How can a binder grip a surface where nonpolar and charged groups lie side by side? This site on a DUF4174 domain-containing protein from Hyphomicrobiales pairs a helical stretch, bearing an aromatic ring and a carboxylate, with a strand rich in lysine. The binder is a nanobody of 114 residues. Nothing here is measured: every structure and every outcome is a computed prediction.

Target sequence: MLEKYKWDKRLVVHYRDNSDEHQNIQKYINDFFKKNQKDTHERKLESIELFESKVAGNLAFTITENGYGIYLIGLDGSIKKYSQNTDIIDNLFNIIDAMPMRRRHLNQ

Starting nanobody: QVQLVESGGGLVQAGGSLRLSCAASGSTLSSYLTGWYRQAPGKQRELVAAISKSGKIYYADSVKGRFTLSRDNAKNTVYLQMNSLKPEDTAVYYCNVLNGDAYWGQGTQVTVSS

Predicted structure:
Amino acid sequence: MLEKYKWDKRLVVHYRDNSDEHQNIQKYINDFFKKNQKDTHERKLESIELFESKVAGNLAFTITENGYGIYLIGLDGSIKKYSQNTDIIDNLFNIIDAMPMRRRHLNQ
Amino acid sequence: QVQLVESGGGLVQAGGSLRLSCAASGSTLSSYLTGWYRQAPGKQRELVAAISKSGKIYYADSVKGRFTLSRDNAKNTVYLQMNSLKPEDTAVYYCNVLNGDAYWGQGTQVTVSS
Repeated sequence: MLEKYKWDKRLVVHYRDNSDEHQNIQKYINDFFKKNQKDTHERKLESIELFESKVAGNLAFTITENGYGIYLIGLDGSIKKYSQNTDIIDNLFNIIDAMPMRRRHLNQ
Repeated sequence: QVQLVESGGGLVQAGGSLRLSCAASGSTLSSYLTGWYRQAPGKQRELVAAISKSGKIYYADSVKGRFTLSRDNAKNTVYLQMNSLKPEDTAVYYCNVLNGDAYWGQGTQVTVSS
């Protein structure tokens, strides 16, 4: 599932259950992407909401055994950052802009 | 500051064995998901084996039965014993720990000749 985005998109994956806390985090992510459409598009960002049973492929063990939270997945398909709260969202563009592959893109 | 140092790579003939080591400082490996990835030239980086905080171990289907992941908590080191090596196992092998950030070693080259 997530592998179709490799080399095409960076992913913000929220692995969650139905708790109110996780619903609030998901609303925060959705609002961020709505508010920042140009900047997320420029950085090739997509958000993905995943419930337990839909995690598949190369990252399934890693995500399910590491736990609920927000995962930032780079263009190479590897997990770059994880947090149980919204810290990744609050710093998202700074995190992305520091990545080597982003720097190479900007320098071209 | 977290540092991961891989060692044990090299050139080996098909059917041979290698043991990779990943020594960590600045983070306790047993507290975090830790694993081995590999990347061949022109290929995607793929998960080879991982061990969870609880000690549960994963192997990719392509290596199951041939590779064994282990962890020595006293040495803060994770190992990958690679047996019955095949040319398709040729890659740079990377150690990884997920401690808020993903930390990676510099990689160690494994080359399997026919």

Numbering runs sequentially along each chain, without an antibody scheme. At the start, the binder's CDR1 and CDR2 loops face the target's helical residues Phe61, Thr62 and Glu65, while CDR3 lies along target Ile79 to Tyr82. Each step makes substitutions in the baseline, the best binder design so far.

## Step 1: Tyr58 to Lys

Tyr58, in CDR2, rests against target Phe61. The Tyr58 to Lys substitution enhances predicted affinity and joins the baseline. Lysine keeps the Phe61 contact, plausibly through its methylene chain, so the contacts alone do not explain the gain.

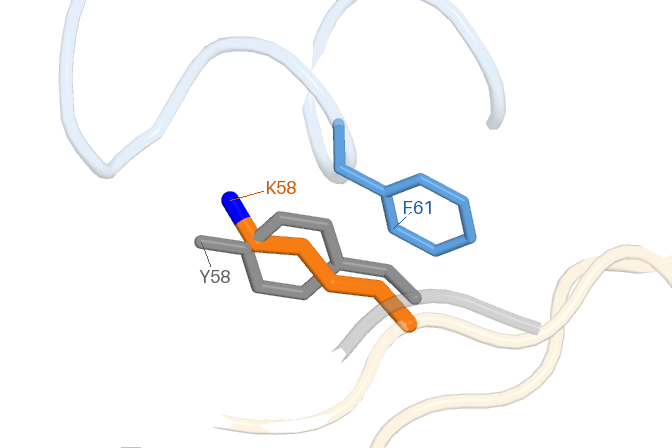
Tyr58 to Lys beside target Phe61, with the old side chain gray, the new one orange and target residues blue. Dashes in these pictures mark polar contacts in a single prediction; the discussion ignores those that don't recur across predictions.

## Step 2: Leu33 to Tyr, Leu98 to Ile

Leu33 in CDR1 touches target Thr62, and Leu98 in CDR3 touches target Ile79 and Tyr82. Swapping in tyrosine and isoleucine, respectively, is expected to leave a far weaker binder, so both leucines stay. No reliable binding arrangement emerges. Either change in shape could be responsible.

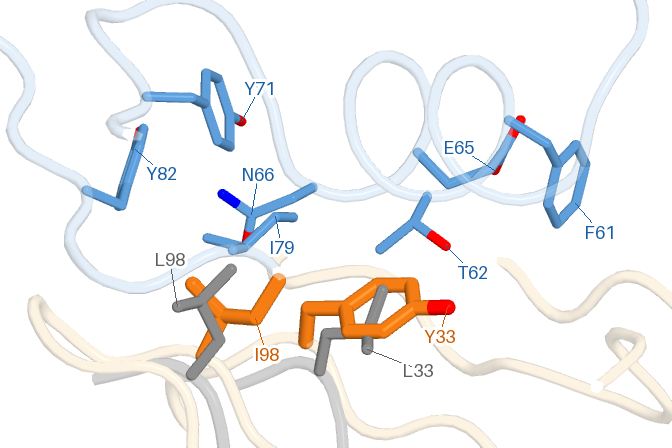
Leu33 to Tyr and Leu98 to Ile, with target Thr62, Ile79 and Tyr82.

## Step 3: Leu33 to Val, Ala102 to Gly

Leu33 meets target Thr62, while Ala102 in CDR3 packs against target Lys80 and shares a backbone hydrogen bond with it. The predicted effect of shortening both side chains is a large reduction in binding, and the baseline stands.

Val33 reaches target Thr62, Glu65 and Asn66, but Gly102 only grazes Lys80. Binder Lys56 and Leu98 also lose their packing with target Glu65 and Tyr82, respectively. A flexible glycine may loosen the strand pairing, though the two effects cannot be separated.

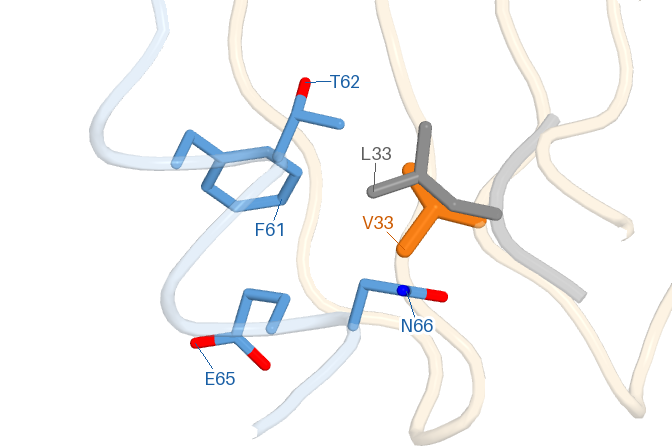
Leu33 to Val, with target Phe61, Thr62, Glu65 and Asn66.

## Step 4: Leu98 to Phe

Leu98 sits against target Ile79 and Tyr82. In the model, the phenylalanine variant performs far worse than the baseline and is dropped. The ring touches target Thr62, Asn66 and Ile79, and the backbone hydrogen bonds from binder Gly100 and Ala102 to target Tyr82 and Lys80 disappear. Its bulk probably pries CDR3 off the strand.

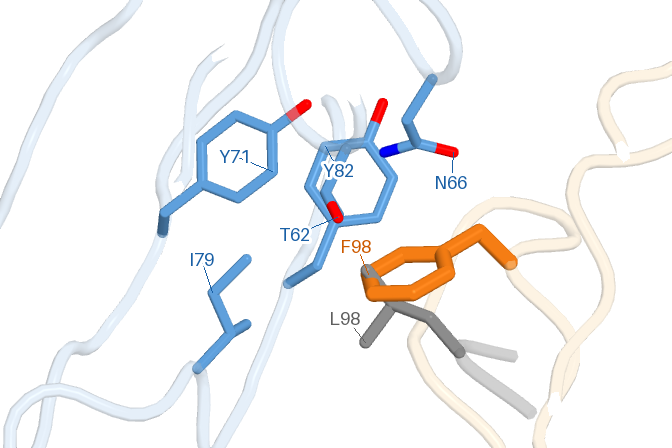
Leu98 to Phe, with target Thr62, Asn66, Ile79 and Tyr82.

## Step 5: Leu98 to Gly

Glycine removes the side chain that meets target Ile79 and Tyr82. This substitution sharply reduces predicted affinity, and leucine stays. The binder's placement becomes uncertain, as might follow from losing a hydrophobic anchor and loosening the loop.

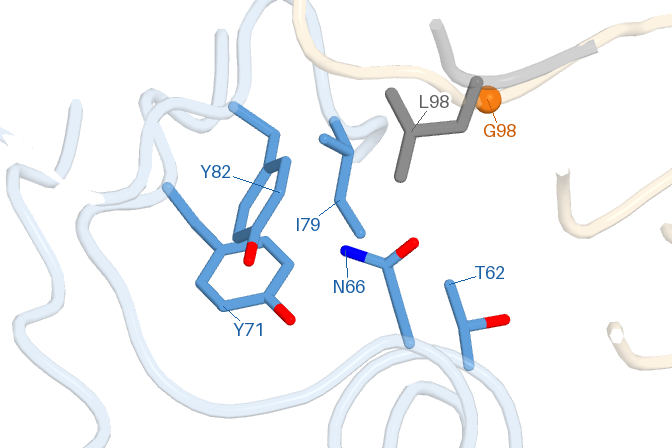
Leu98 to Gly laid onto the earlier design's pose, near target Ile79 and Tyr82.

## Step 6: Leu98 to Ile

Leu98, next to target Ile79 and Tyr82, now changes to its isomer with no accompanying substitution. Swapping in isoleucine is predicted to give a much weaker binder, and it is not kept.

Ile98 retains both partners and adds target Asn66, but the nanobody shifts. Binder Leu33, Gln44 and Leu47 pick up target Asn66, Lys6 and Asn58, respectively, while binder Ala102 loses its backbone bond to target Lys80. Branching next to the backbone may disturb the strand pairing, and the extra contacts apparently do not compensate.

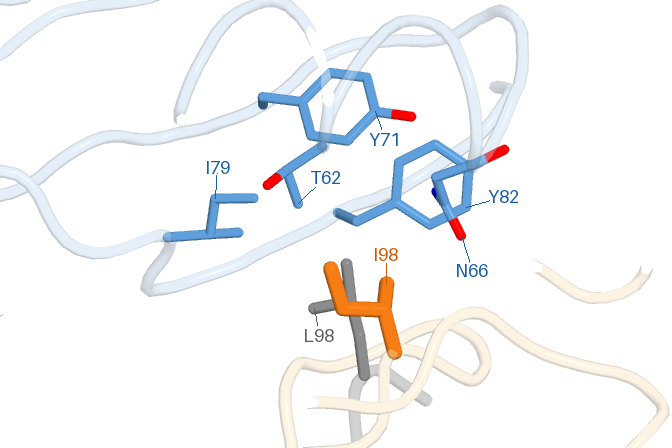
Leu98 to Ile, with target Asn66, Ile79 and Tyr82.

## Step 7: Ser52 to Asp

Ser52, in CDR2, lies against target Glu65. The computed effect of aspartate on binding is a large reduction, so serine remains. The model finds no dependable complex. Repulsion between neighboring carboxylates is a likely cause.

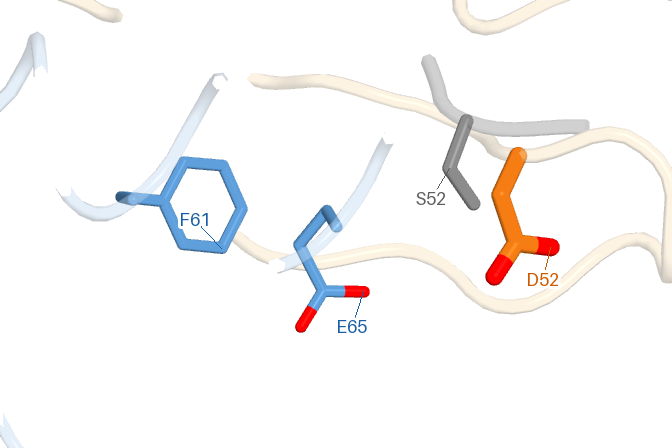
Ser52 to Asp, with target Phe61 and Glu65.

## Step 8: Leu33 to Asn, Leu98 to Phe

Leu33 contacts target Thr62, and Leu98 contacts target Ile79 and Tyr82. The double variant is predicted to perform far worse than the baseline and is discarded. Its contacts cannot be assigned with confidence. Phe98 alone is already damaging, so the part played by Asn33 is unknown.

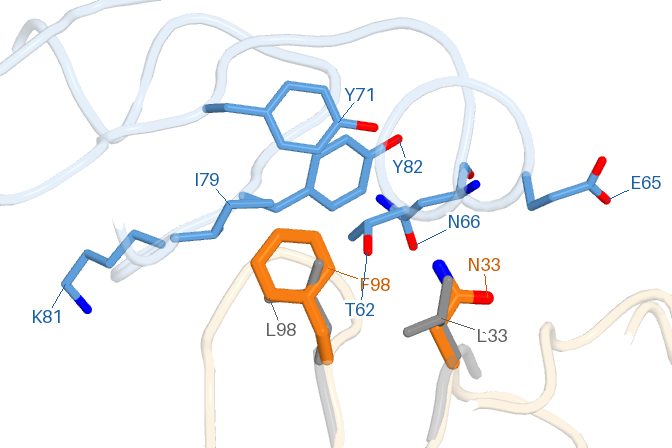
Leu33 to Asn and Leu98 to Phe laid onto the earlier design's pose, near target Thr62, Ile79 and Tyr82.

## Step 9: Leu98 to Thr

Leu98 offers target Ile79 and Tyr82 a purely hydrocarbon surface. The threonine substitution greatly reduces modelled affinity and is set aside. No trustworthy pose results. Threonine is shorter, more polar and branched at the beta carbon, and each trait could spoil the fit.

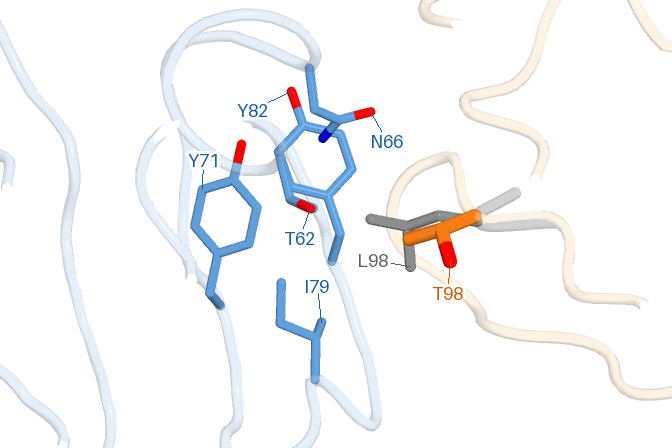
Leu98 to Thr laid onto the earlier design's pose, near target Ile79 and Tyr82.

## Step 10: Gly100 to Ile

Gly100, in CDR3, makes a backbone hydrogen bond with target Tyr82. Swapping in isoleucine is expected to weaken binding greatly, so glycine stays. Yet the bond survives, and binder Ala102 gains contact with target Ile79. The contacts do not explain the loss; perhaps the loop needs backbone angles that come easily only to glycine.

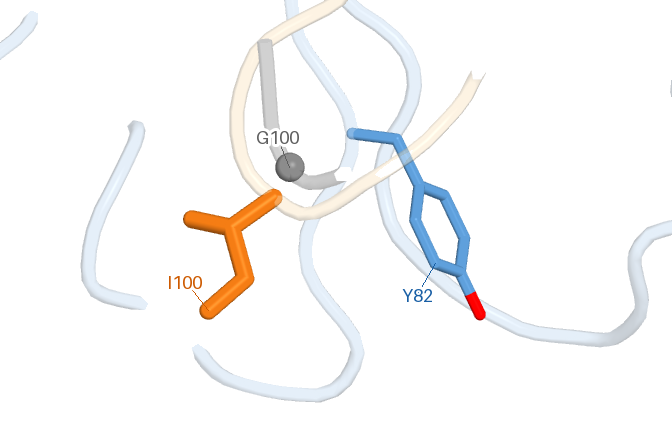
Gly100 to Ile beside target Tyr82.

## Step 11: Leu33 to Trp, Lys56 to Arg

Leu33 touches target Thr62, while Lys56 in CDR2 lies against target Phe61 and Glu65, forming a salt bridge with the latter. The predicted effect of the pair is a steep reduction in binding, and neither is kept. The complex is too uncertain to interpret. Tryptophan may crowd the helix, but arginine could share the blame.

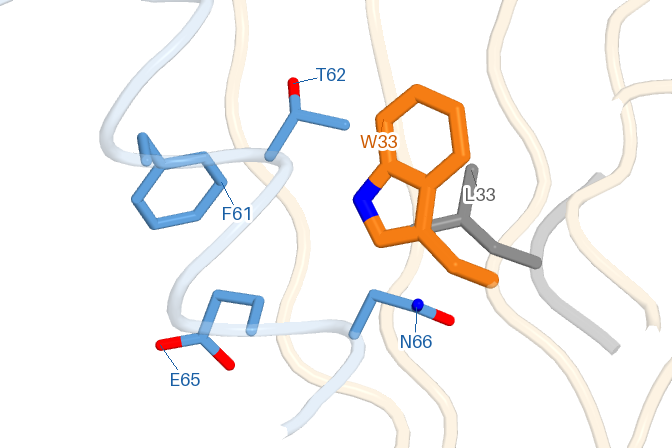
Leu33 to Trp, with target Phe61, Thr62, Glu65 and Asn66.

## Step 12: Ser54 to Thr

Ser54, in CDR2, only brushes target Glu65. The threonine variant is computed to perform about on par with the baseline, which is retained. Thr54 makes the same faint contact, and binder Gln44 gains packing with target Lys6. An extra methyl group at this rim seems to matter little.

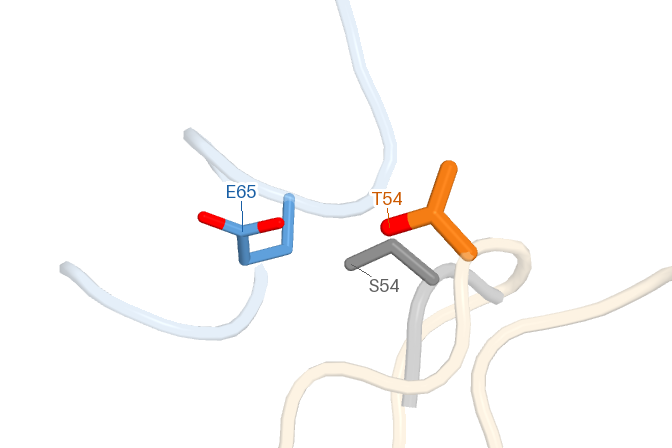
Ser54 to Thr beside target Glu65.

## Step 13: Ser54 to Arg, Lys56 to Asn

Ser54 skims target Glu65, while Lys56 forms a salt bridge with it and also touches target Phe61. Together, these substitutions enhance predicted affinity, and both enter the baseline.

Arg54 lightly touches target Thr64 and Glu65. Asn56 still packs against Phe61 and Glu65, with a hydrogen bond replacing the salt bridge, and binder Ser52 gains its own hydrogen bond to Glu65. The pair may work by surrounding the carboxylate with donors while keeping a positive charge nearby.

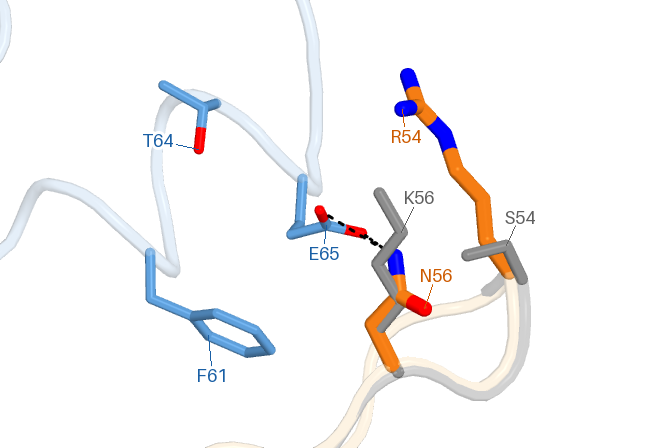
Ser54 to Arg and Lys56 to Asn, with target Phe61, Thr64 and Glu65.

## Step 14: Arg54 to Ser

Arg54, at the fringe of target Thr64 and Glu65, reverts while Asn56 stays. Swapping serine back in is predicted to leave a far weaker binder, so arginine is kept.

Ser54 has no stable partner. Binder Leu33 gains target Asn66, but binder Ser52 and Gln44 lose their hydrogen bonds to target Glu65 and Lys6, and binder Ala50 leaves target Phe61. Alongside Asn56, then, Arg54 matters more than its light contacts suggest, probably through electrostatic attraction.

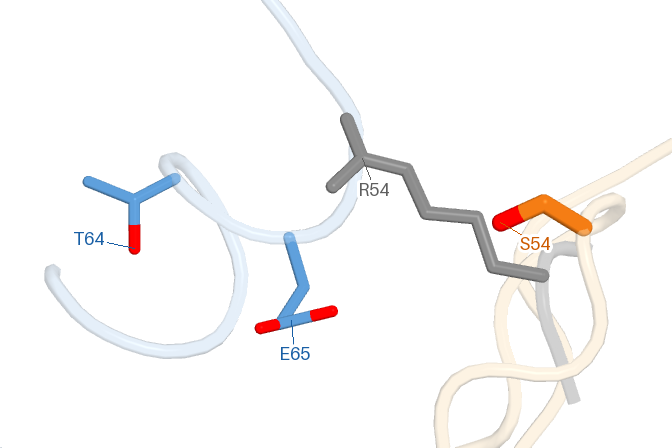
Arg54 to Ser, with target Thr64 and Glu65.

## Step 15: Leu33 to Gly

Glycine deletes the side chain resting on target Thr62. The modelled effect on binding is a large reduction, and the baseline holds. No convincing pose is found, which suggests that CDR1 needs some bulk here to seat against the helix.

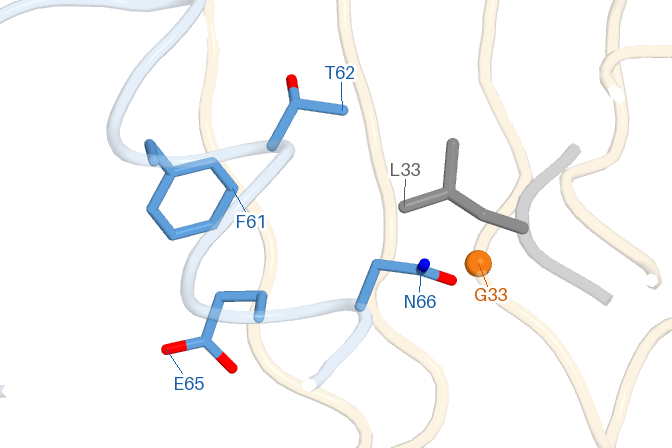
Leu33 to Gly, with target Phe61, Thr62, Glu65 and Asn66.

## Step 16: Leu33 to Ile

Leu33, in contact with target Thr62, changes its branching but not its size. The isoleucine variant is predicted to perform better than the baseline and replaces it. Ile33 touches target Phe61, Thr62 and Asn66, although binder Gln44 loses contact with target Trp7. Its shape seems to match the helical surface more fully.

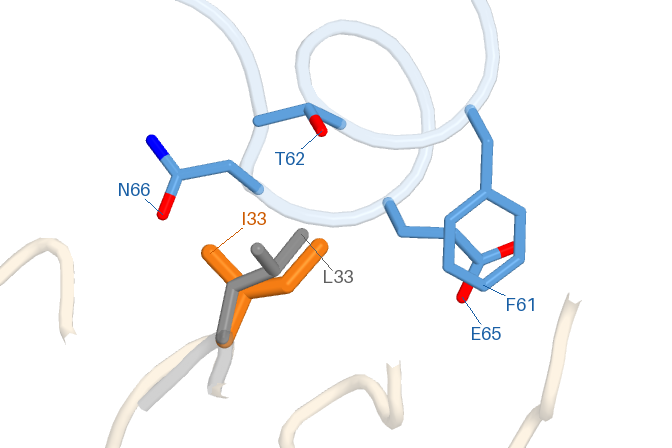
Leu33 to Ile, with target Phe61, Thr62 and Asn66.

## Step 17: Leu98 to Asp

Leu98 still lies against target Ile79 and Tyr82. The aspartate substitution strongly reduces predicted affinity and is rejected. The binder cannot be placed reliably, probably because burying a charge against nonpolar groups is costly.

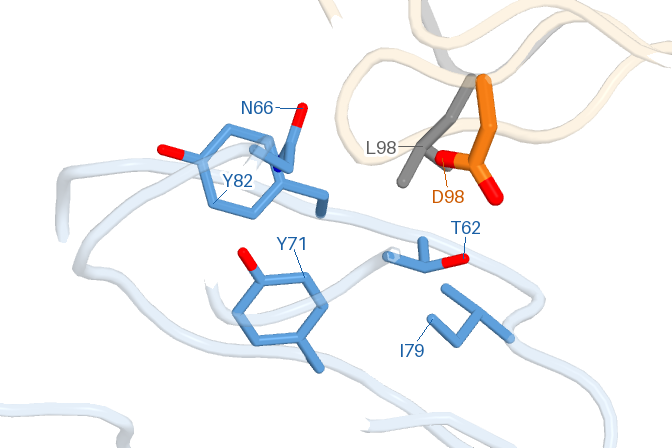
Leu98 to Asp laid onto the earlier design's pose, near target Ile79 and Tyr82.

## Step 18: Lys58 to Gly, Asp101 to Asn

Lys58 leans on target Phe61, and Asp101 in CDR3 forms a salt bridge with target Lys81. Swapping in glycine and asparagine is expected to leave a weaker binder, so neither carries forward.

Gly58 scarcely reaches Phe61, binder Asn56 loses its packing on that ring, and Asn101 holds Lys81 by a hydrogen bond. Lost packing, lost charge pairing or both could account for the decline.

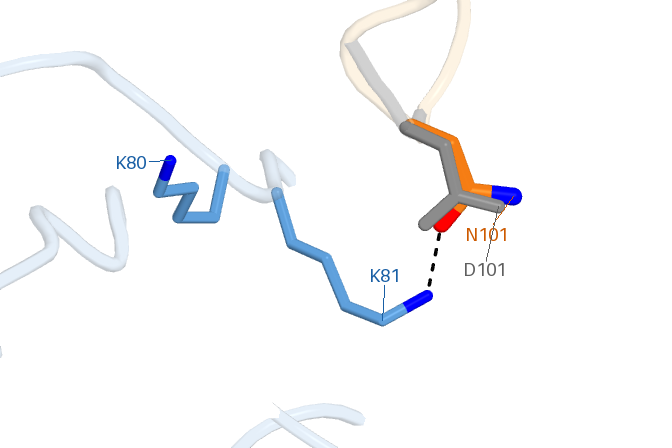
Asp101 to Asn, with target Lys80 and Lys81.

## Step 19: Lys53 to Arg

Lys53, in CDR2, makes marginal contact with target Glu65 and Asn66. The predicted effect of arginine on binding is roughly neutral, and lysine stays. Arg53 donates a hydrogen bond to the backbone of Asn66, but the cost of ordering a long side chain may offset it.

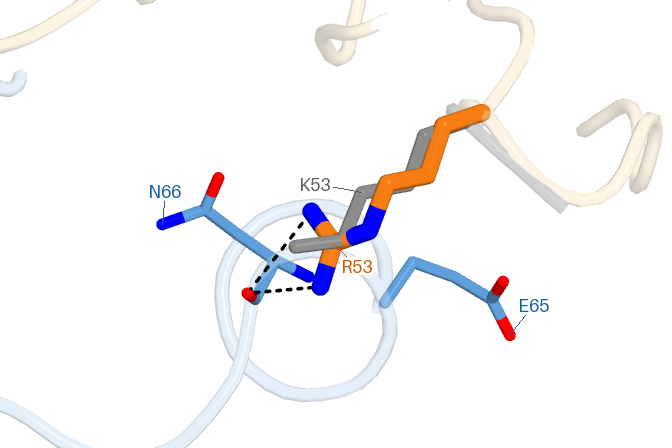
Lys53 to Arg, with target Glu65 and Asn66.

## The final design and what the target asks for

The best design is the baseline from step 16, combining Leu33 to Ile, Ser54 to Arg, Lys56 to Asn and Tyr58 to Lys. It is predicted to bind far better than the starting nanobody, and its interface is modelled with confidence.

Final nanobody: QVQLVESGGGLVQAGGSLRLSCAASGSTLSSYITGWYRQAPGKQRELVAAISKRGNIKYADSVKGRFTLSRDNAKNTVYLQMNSLKPEDTAVYYCNVLNGDAYWGQGTQVTVSS

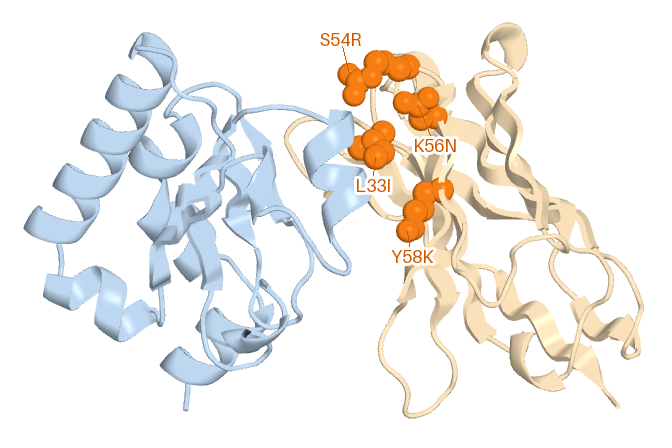
The final complex, with the target pale blue, the binder pale orange and side chains that differ from the start as orange spheres.

Along the target's strand, the predictions favor preserving CDR3. Binder Leu98 fits against target Ile79 and Tyr82, binder Gly100 and Ala102 pair with the backbone of target Tyr82 and Lys80, and binder Asp101 balances the charge of target Lys81.

At the helix, they favor a medium-sized aliphatic residue at binder position 33, with isoleucine the best of those tried. Binder Ala50, Asn56 and Lys58 help it cover target Phe61. Target Glu65 is best served by neutral hydrogen bond donors, binder Ser52 and Asn56, together with a positive Arg54, which forms a salt bridge with it in the final model.

The predictions argue against replacing Leu98, even with its isomer, and against isoleucine at binder position 100, glycine at 33 or an acid at 52. They also favor keeping the backbone hydrogen bonds of CDR3 over trading them for new side-chain contacts.